User: A binder for this site on a histidine kinase from Enterobacteriaceae has to cover hydrophobic side chains on strands and a helix, while accommodating nearby charges and backbone groups that would otherwise bond to water. Which side chains suit such a surface?

The target sequence is MSVRVADEVFILPLNAVMESLQPREADLHPLAGGERVLEVRGEYLPIVELWKVFNVAGAKTEATQGIVVILQSGGRRYALLVDQLIGSTPGCG

The starting minibinder is MSAFEKFKKVAKKALNKARERGNGEEVVKEAEKEFKEIEKEAEGSPYFEIQKEIVFIIVKEQAQ

Predicted starting complex, target first:
């Protein structure tokens, strides 16, 4: 699965991707230290911003303007923030 | 330089190496050593581990 952050393209392992969604401001909760979690169906997932982690210039810094990809690895779920998905979404009709 | 600034440098370096070399396991092992040094400065922040795991997942996939 390919995602875009500004001019960068990252490849995510498809077997780890659970779902994607556009986060709403109401579901974003700040923690001490400046980190945030995303509330999804009563669960709280740590948000990882790829533009911060990989120091990518020109990315969308507002979470509500991007897309969250939920990954599961090692029995844990993570909310990856990216600018957009590359490719077709399921359920086109 | 703060621990997070060092983290970003290690993550970016690992990403570049994975794309250049195509050997994700070697790159992850090298990056893990560098993250260990930074972890001392981060004083066990839980987001440090989370971000490190994401870096490794992405780095390994790029090297495929």
């Amino acid at each position: 699965m390919s995602v875009r952050v500004a001019d960068e393209v990252f490849i995510l392992p498809l077997n780890a991707v659970m779902e994607s969604l556009q986060p709403r401001e109401a579901d974003l909760h700040p923690l001490a230290g400046g980190e945030r979690v995303l509330e999804v169906r009563g669960e709280y997932l740590p948000i990882v911003e790829l533009w911060k982690v990989f120091n990518v210039a020109g990315a969308k810094t507002e979470a509500t303007q991007g897309i969250v990809v939920i990954l599961q690895s090692g029995g844990r779920r993570y909310a990856l923030l990216v600018d957009q998905l590359i490719g077709s979404t399921p359920g086109c009709g | 330089m703060s621990a997070f600034e060092k983290f970003k440098k290690v993550a970016k370096k690992a990403l570049n190496k994975a794309r250049e070399r195509g050997n994700g396991e070697e790159v992850v092992k090298e990056a893990e050593k560098e993250f260990k040094e930074i972890e001392k400065e981060a004083e066990g922040s839980p987001y440090f581990e989370i971000q490190k795991e994401i870096v490794f997942i992405i780095v390994k996939e790029q090297a495929q």

Advisor: The binder, 64 residues long, meets that surface with helices 1 and 3. All structures and outcomes here come from computation, not from experiment. Each step makes one or more binder mutations in the template, meaning the best design so far.

User: Characterise the binding outcome of L15G with E61M.

Advisor: Predicted binding is greatly impaired. On helix 1, L15 rests against target F10 and F54, and glycine loses both contacts. On helix 3, M61 keeps the glutamate's contacts with target I11, L12 and P13. Uncovering the aromatic pair is a plausible cause, as is glycine's poor fit to a helix, but the mutations are not separated.

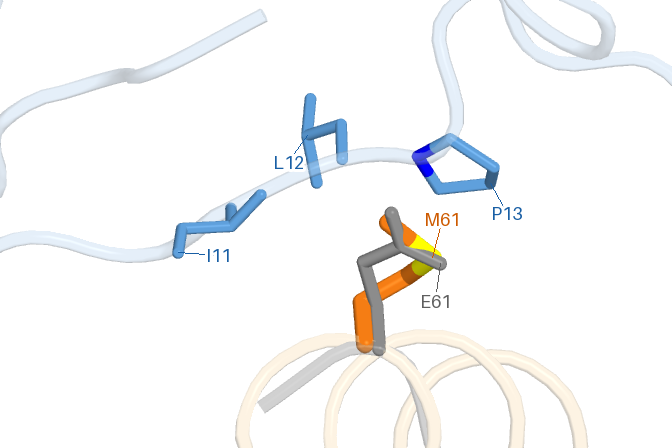
E61M is shown beside target I11, L12 and P13, with the old side chain gray, the new one orange and target residues blue. The close-ups each come from a single predicted structure, whose polar contacts are dashed; the description keeps to bonds found in a majority of the models.

User: True or false: L15M would boost affinity.

Advisor: False; predicted affinity stays about level, and the template keeps leucine. Methionine covers the same target F10 and F54, suggesting that either flexible hydrophobic chain can serve here.

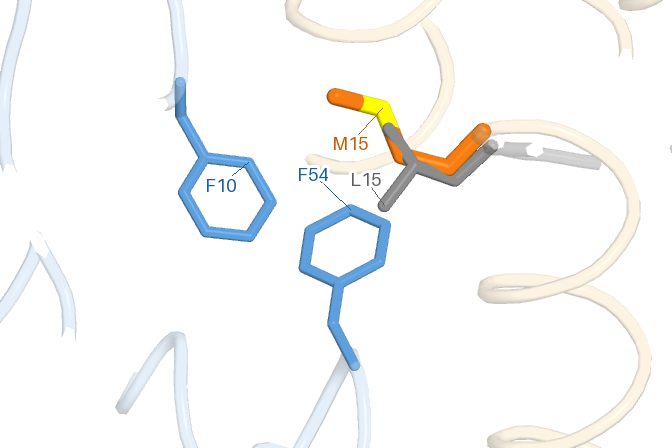
L15M is shown with target F10 and F54.

User: Does I57Y compromise recognition of the target?

Advisor: Yes, modelled recognition is compromised. I57 on helix 3 touches target P13. Tyrosine keeps that contact, reaches target A16 and S73, and hydrogen bonds to the serine. These added contacts do not explain the decline.

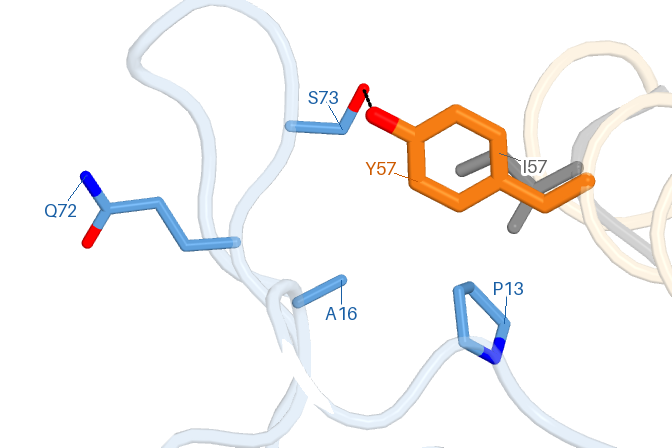
I57Y is shown with target P13, A16, Q72 and S73.

User: How does F7I affect binding?

Advisor: Binding is predicted to weaken. F7 on helix 1 only grazes target V53, and isoleucine makes no lasting contact. Binder F4 also loses target K52, while binder Y47 loses target P46 and the R36 backbone. The ring may help position other interface residues.

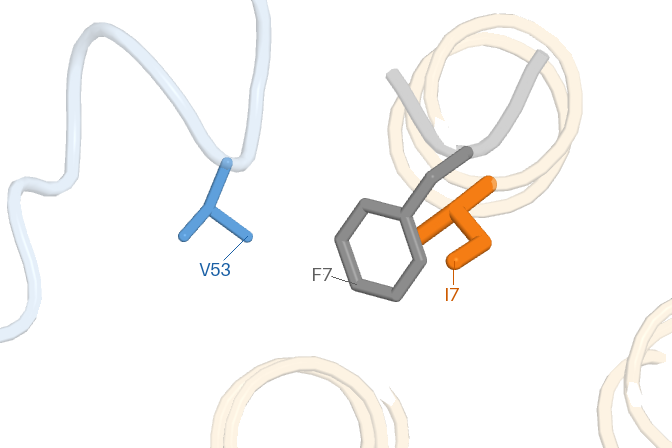
F7I is shown with target V53.

User: True or false: I54Y, V55I and E61Y together would raise affinity.

Advisor: False; computed affinity falls sharply. All three lie on helix 3. I54 fits against target V48, Y78 and L80, whereas tyrosine keeps V48 and trades the others for target L50 and V53. Residue 55 shifts from target F54 to V53, and residue 61 retains only target P13. Extra bulk may unseat the helix, though no single mutation can be blamed.

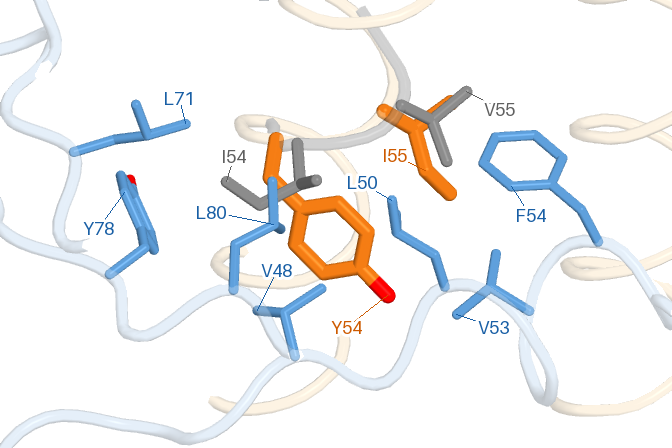
I54Y and V55I are shown among target V48, L50, V53, F54, Y78 and L80.

User: Does A11F compromise recognition?

Advisor: Yes, severely, in the prediction. A11 on helix 1 sits against target V53 and F54. Phenylalanine meets the same pair, so lost partners are not the explanation. A space suited to a methyl group probably accommodates a ring poorly.

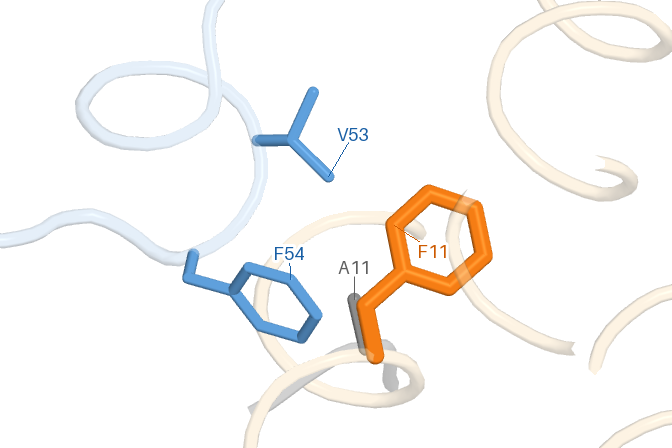
A11F is shown with target V53 and F54.

User: Characterise binding after E53G, I54L and I57V.

Advisor: Predicted binding is impaired. These helix 3 positions keep their partners: 53 brushes target Y78, 54 meets target V48, Y78 and L80, and 57 touches target P13. The contacts leave the result unexplained, although glycine could destabilise the helix.

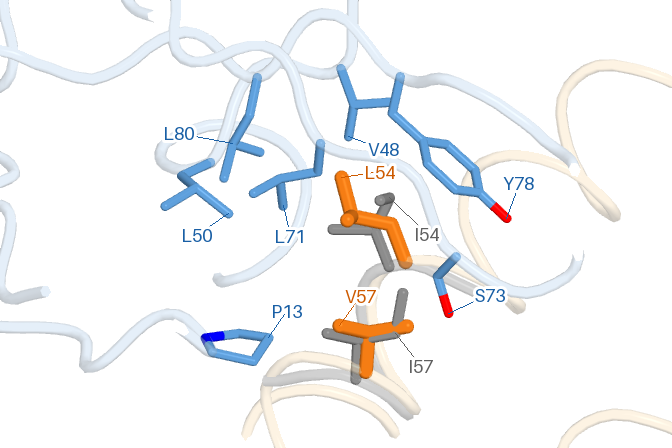
I54L and I57V are shown with target P13, V48, Y78 and L80.

User: True or false: Y47D would boost affinity.

Advisor: False; expected affinity is about the same, and the mutation is not kept. Y47 on helix 3 lies against target L31, E35 and P46 and hydrogen bonds to the R36 backbone. Aspartate gives all that up, which suggests that these contacts contribute little net benefit.

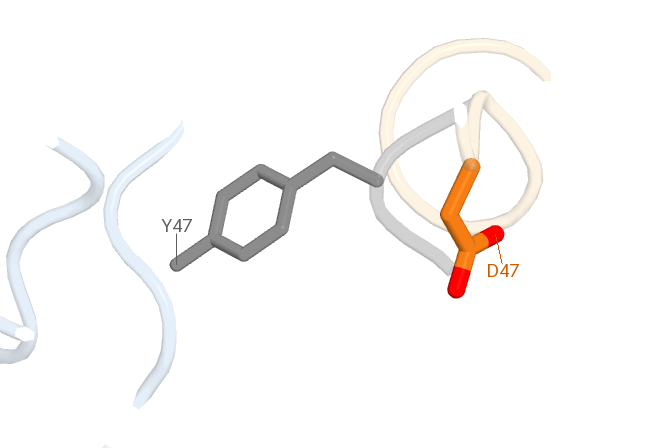
Y47D is shown with the old binder laid onto the new pose and no target residue near enough to draw.

User: Do L15Y, Y47H and Q62Y compromise recognition?

Advisor: Yes, predicted recognition suffers. Y15 still covers target F10 and F54 and adds hydrogen bonds to target E8 and the V9 backbone, but binder R19 loses its own bond to that backbone. H47 retains only target E35, and Y62 touches target I11 without the glutamine's backbone bond. The new bonds may not repay those lost, though each mutation's share is unknown.

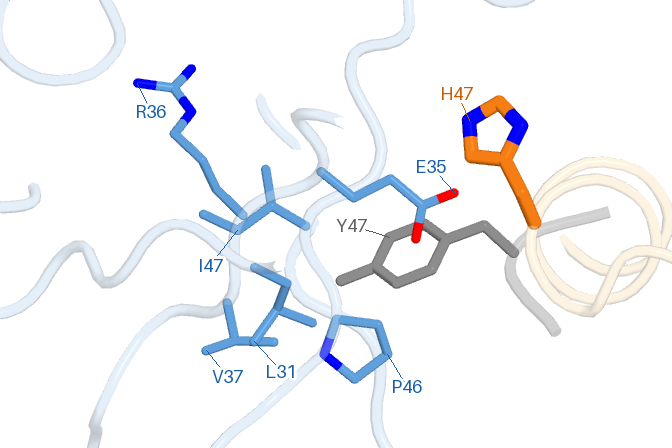
Y47H is shown with target L31, E35, R36 and P46.

User: What is the binding outcome of L15V with I58Y?

Advisor: Computed binding is far poorer. In the template, I58 on helix 3 nestles among target F10, L12, L50 and F54, sharing both phenylalanines with binder L15. The mutant cannot be placed reliably, so its contacts are unknown. Disruption of this hydrophobic cluster is only an inference.

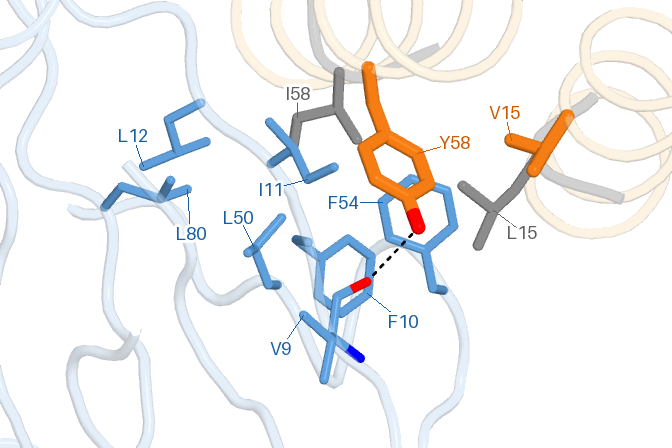
I58Y and L15V are shown with target F10, L12, L50 and F54.

User: True or false: K12R with V27I would raise affinity.

Advisor: True, predicted affinity goes up, and both enter the template. On helix 1, R12 keeps the lysine's hydrogen bond to the target F54 backbone and adds a salt bridge to target E8. Arginine's broad, charged tip suits bonding to two partners. Meanwhile, binder Q62 loses target I11, and binder I54 loses target L80. Position 27 on helix 2 makes no lasting contact either way, so the bridge is the likelier explanation, though it is not isolated.

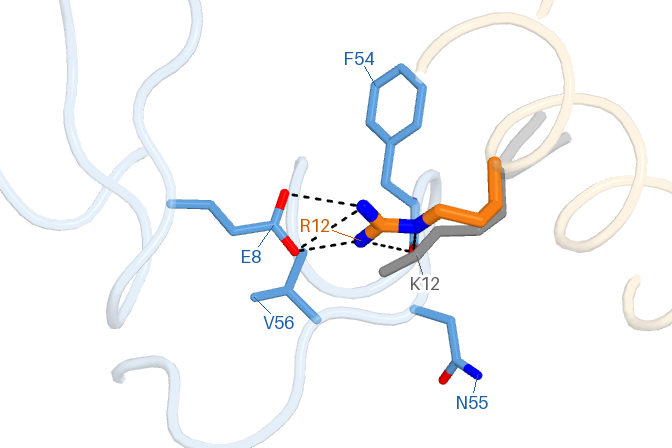
K12R is shown with target E8, F54, N55 and V56.

User: Does F7I compromise recognition in this template?

Advisor: Yes, modelled recognition declines again. The light touch on target V53 disappears, and binder F4 once more loses target K52. Binder E53 and I57 gain contacts with target S73, apparently without compensating. The repetition supports an indirect role for F7.

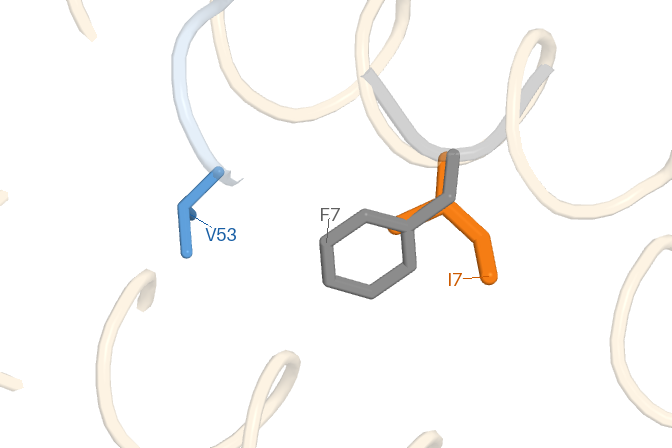
F7I is shown beside target V53.

User: Characterise the binding outcome of I54W, V55K and I58Y.

Advisor: Predicted binding is heavily impaired. In the template, I54 meets target V48 and Y78, V55 touches target F54, and I58 sits among target F10, L12, L50 and F54. No dependable arrangement emerges for the mutant complex. Two large rings and a charge plausibly fit this hydrophobic face badly. Both designs containing I58Y fare very poorly, but each carries other mutations too.

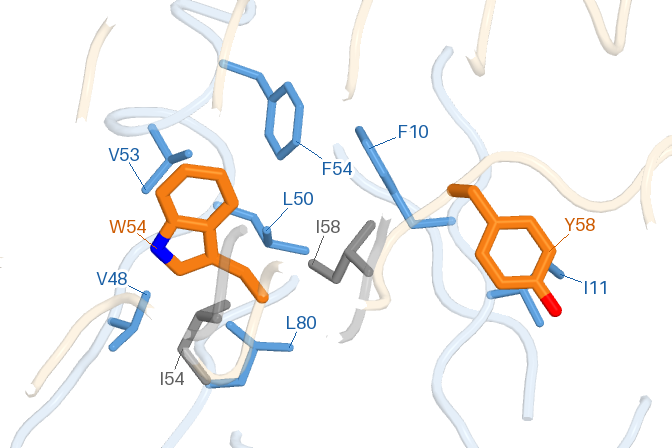
I54W and I58Y are shown with target F10, V48, L50, F54 and L80.

User: True or false: K8Q would boost affinity.

Advisor: True, computed affinity rises, and Q8 joins the template. The helix 1 lysine lies against target K52 and N55. Glutamine keeps the N55 contact and hydrogen bonds to the K52 backbone. The gain plausibly comes from that bond and from removing a positive charge beside the target's lysine.

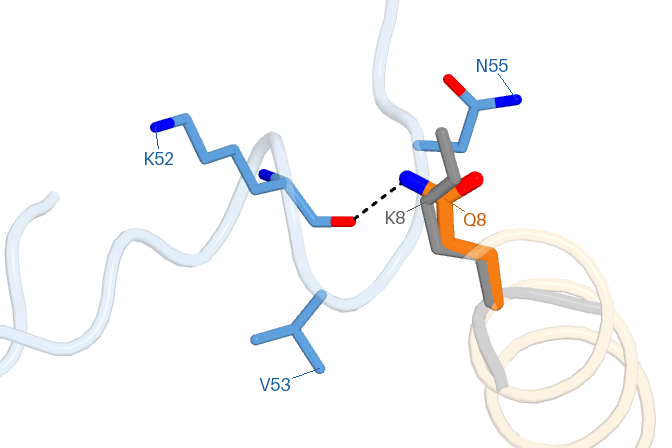
K8Q is shown with target K52, V53 and N55.

User: Do Y47M, I50L and K60L compromise recognition?

Advisor: No, predicted recognition improves, and all three helix 3 mutations are kept. L50 retains the isoleucine's contacts with target P46 and Y78 and adds target V48 and R76, while binder I54 gives up V48. M47 keeps only target E35, and position 60 has no lasting target contact before or after. Elsewhere, binder F7 settles against target V53, and binder E53 meets target S73 and bonds to the G74 backbone. Leucine branches farther from the backbone than isoleucine and may cover this patch better, but the credit belongs to the group.

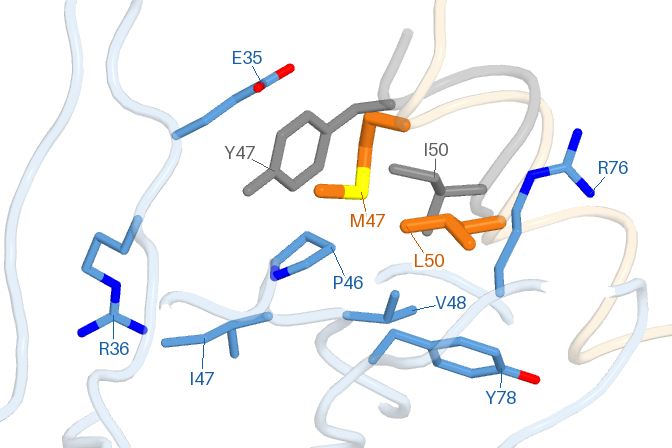
Y47M and I50L are shown with target E35, P46, V48, R76 and Y78.

User: How does binding respond to F4Y with Q51A?

Advisor: Modelled binding is impaired. On helix 1, Y4 lies against target K52 just as the phenylalanine does. On helix 3, Q51 rests on target V53, which the shorter alanine scarcely reaches. That lost coverage may matter, although a cost from the tyrosine's hydroxyl cannot be excluded.

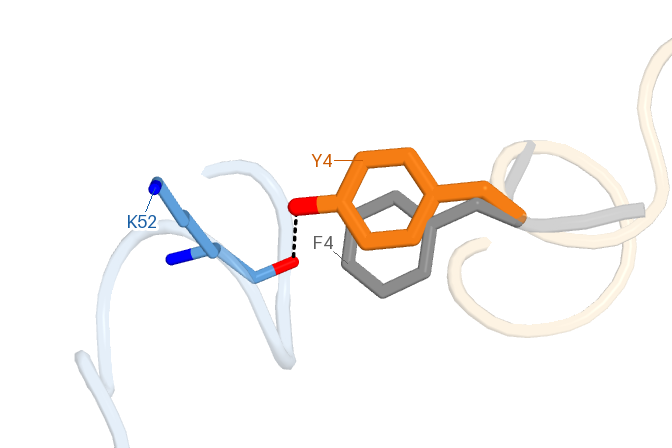
F4Y is shown with target K52.

User: True or false: A11V with I58M would raise affinity.

Advisor: False; predicted affinity goes down. V11 keeps the alanine's contact with target F54 and adds target V53, and M58 keeps target F10, L12, L50 and F54. Binder V55, however, loses target F54. Crowding at position 11 would agree with the A11F result, but methionine may also fit the cluster less snugly than isoleucine.

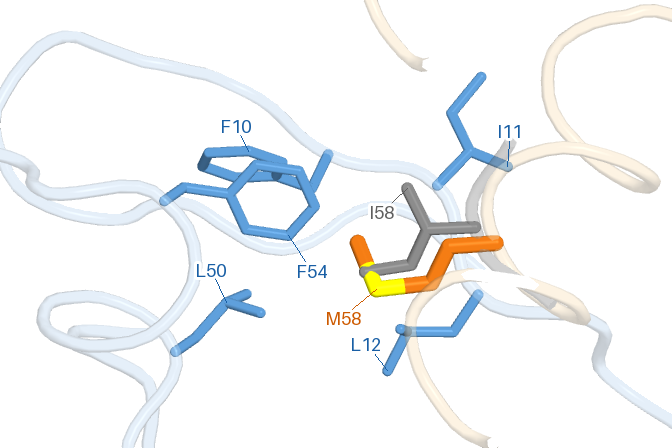
I58M is shown among target F10, L12, L50 and F54.

User: Which design is best overall?

Advisor: It carries K8Q, K12R, V27I, Y47M, I50L and K60L. Its interface is modelled with confidence, and its predicted binding is far better than that of the starting design.

Its sequence is MSAFEKFQKVARKALNKARERGNGEEIVKEAEKEFKEIEKEAEGSPMFELQKEIVFIIVLEQAQ

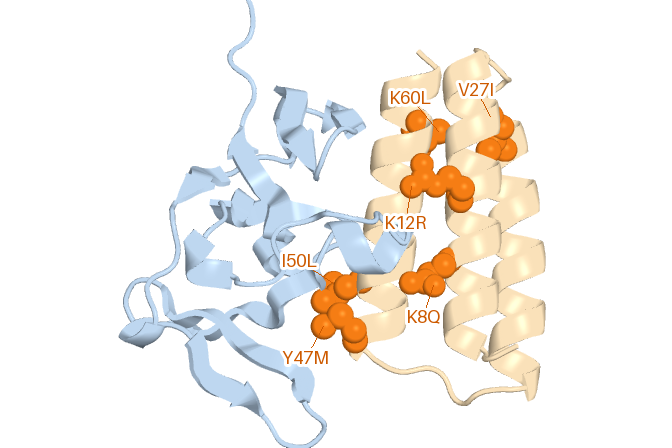
The final complex is shown with the target pale blue, the binder pale orange and the side chains that differ from the start as orange spheres.

User: What does this target want from a binder?

Advisor: The predictions favor a closely fitted aliphatic centre. Binder L15 and I58 cover target F10 and F54, with methionine also tolerated at 15, while the small A11 and V55 sit against target F54. Binder L50 and I54 extend the coverage around target Y78, and I57 meets target P13. Phenylalanine is preferred to isoleucine at binder position 7 despite its light contact, whereas position 47 appears permissive.

Around that centre, they favor matched polar groups: arginines at binder positions 12 and 19 pair with target E8 and backbone groups, and a neutral glutamine at 8 bonds to the target K52 backbone. They disfavor aromatic rings at binder positions 11 and 57. Rings at 15, 54 and 58, lysine at 55 and glycine within the helices also look best avoided, though that evidence comes only from combined mutations.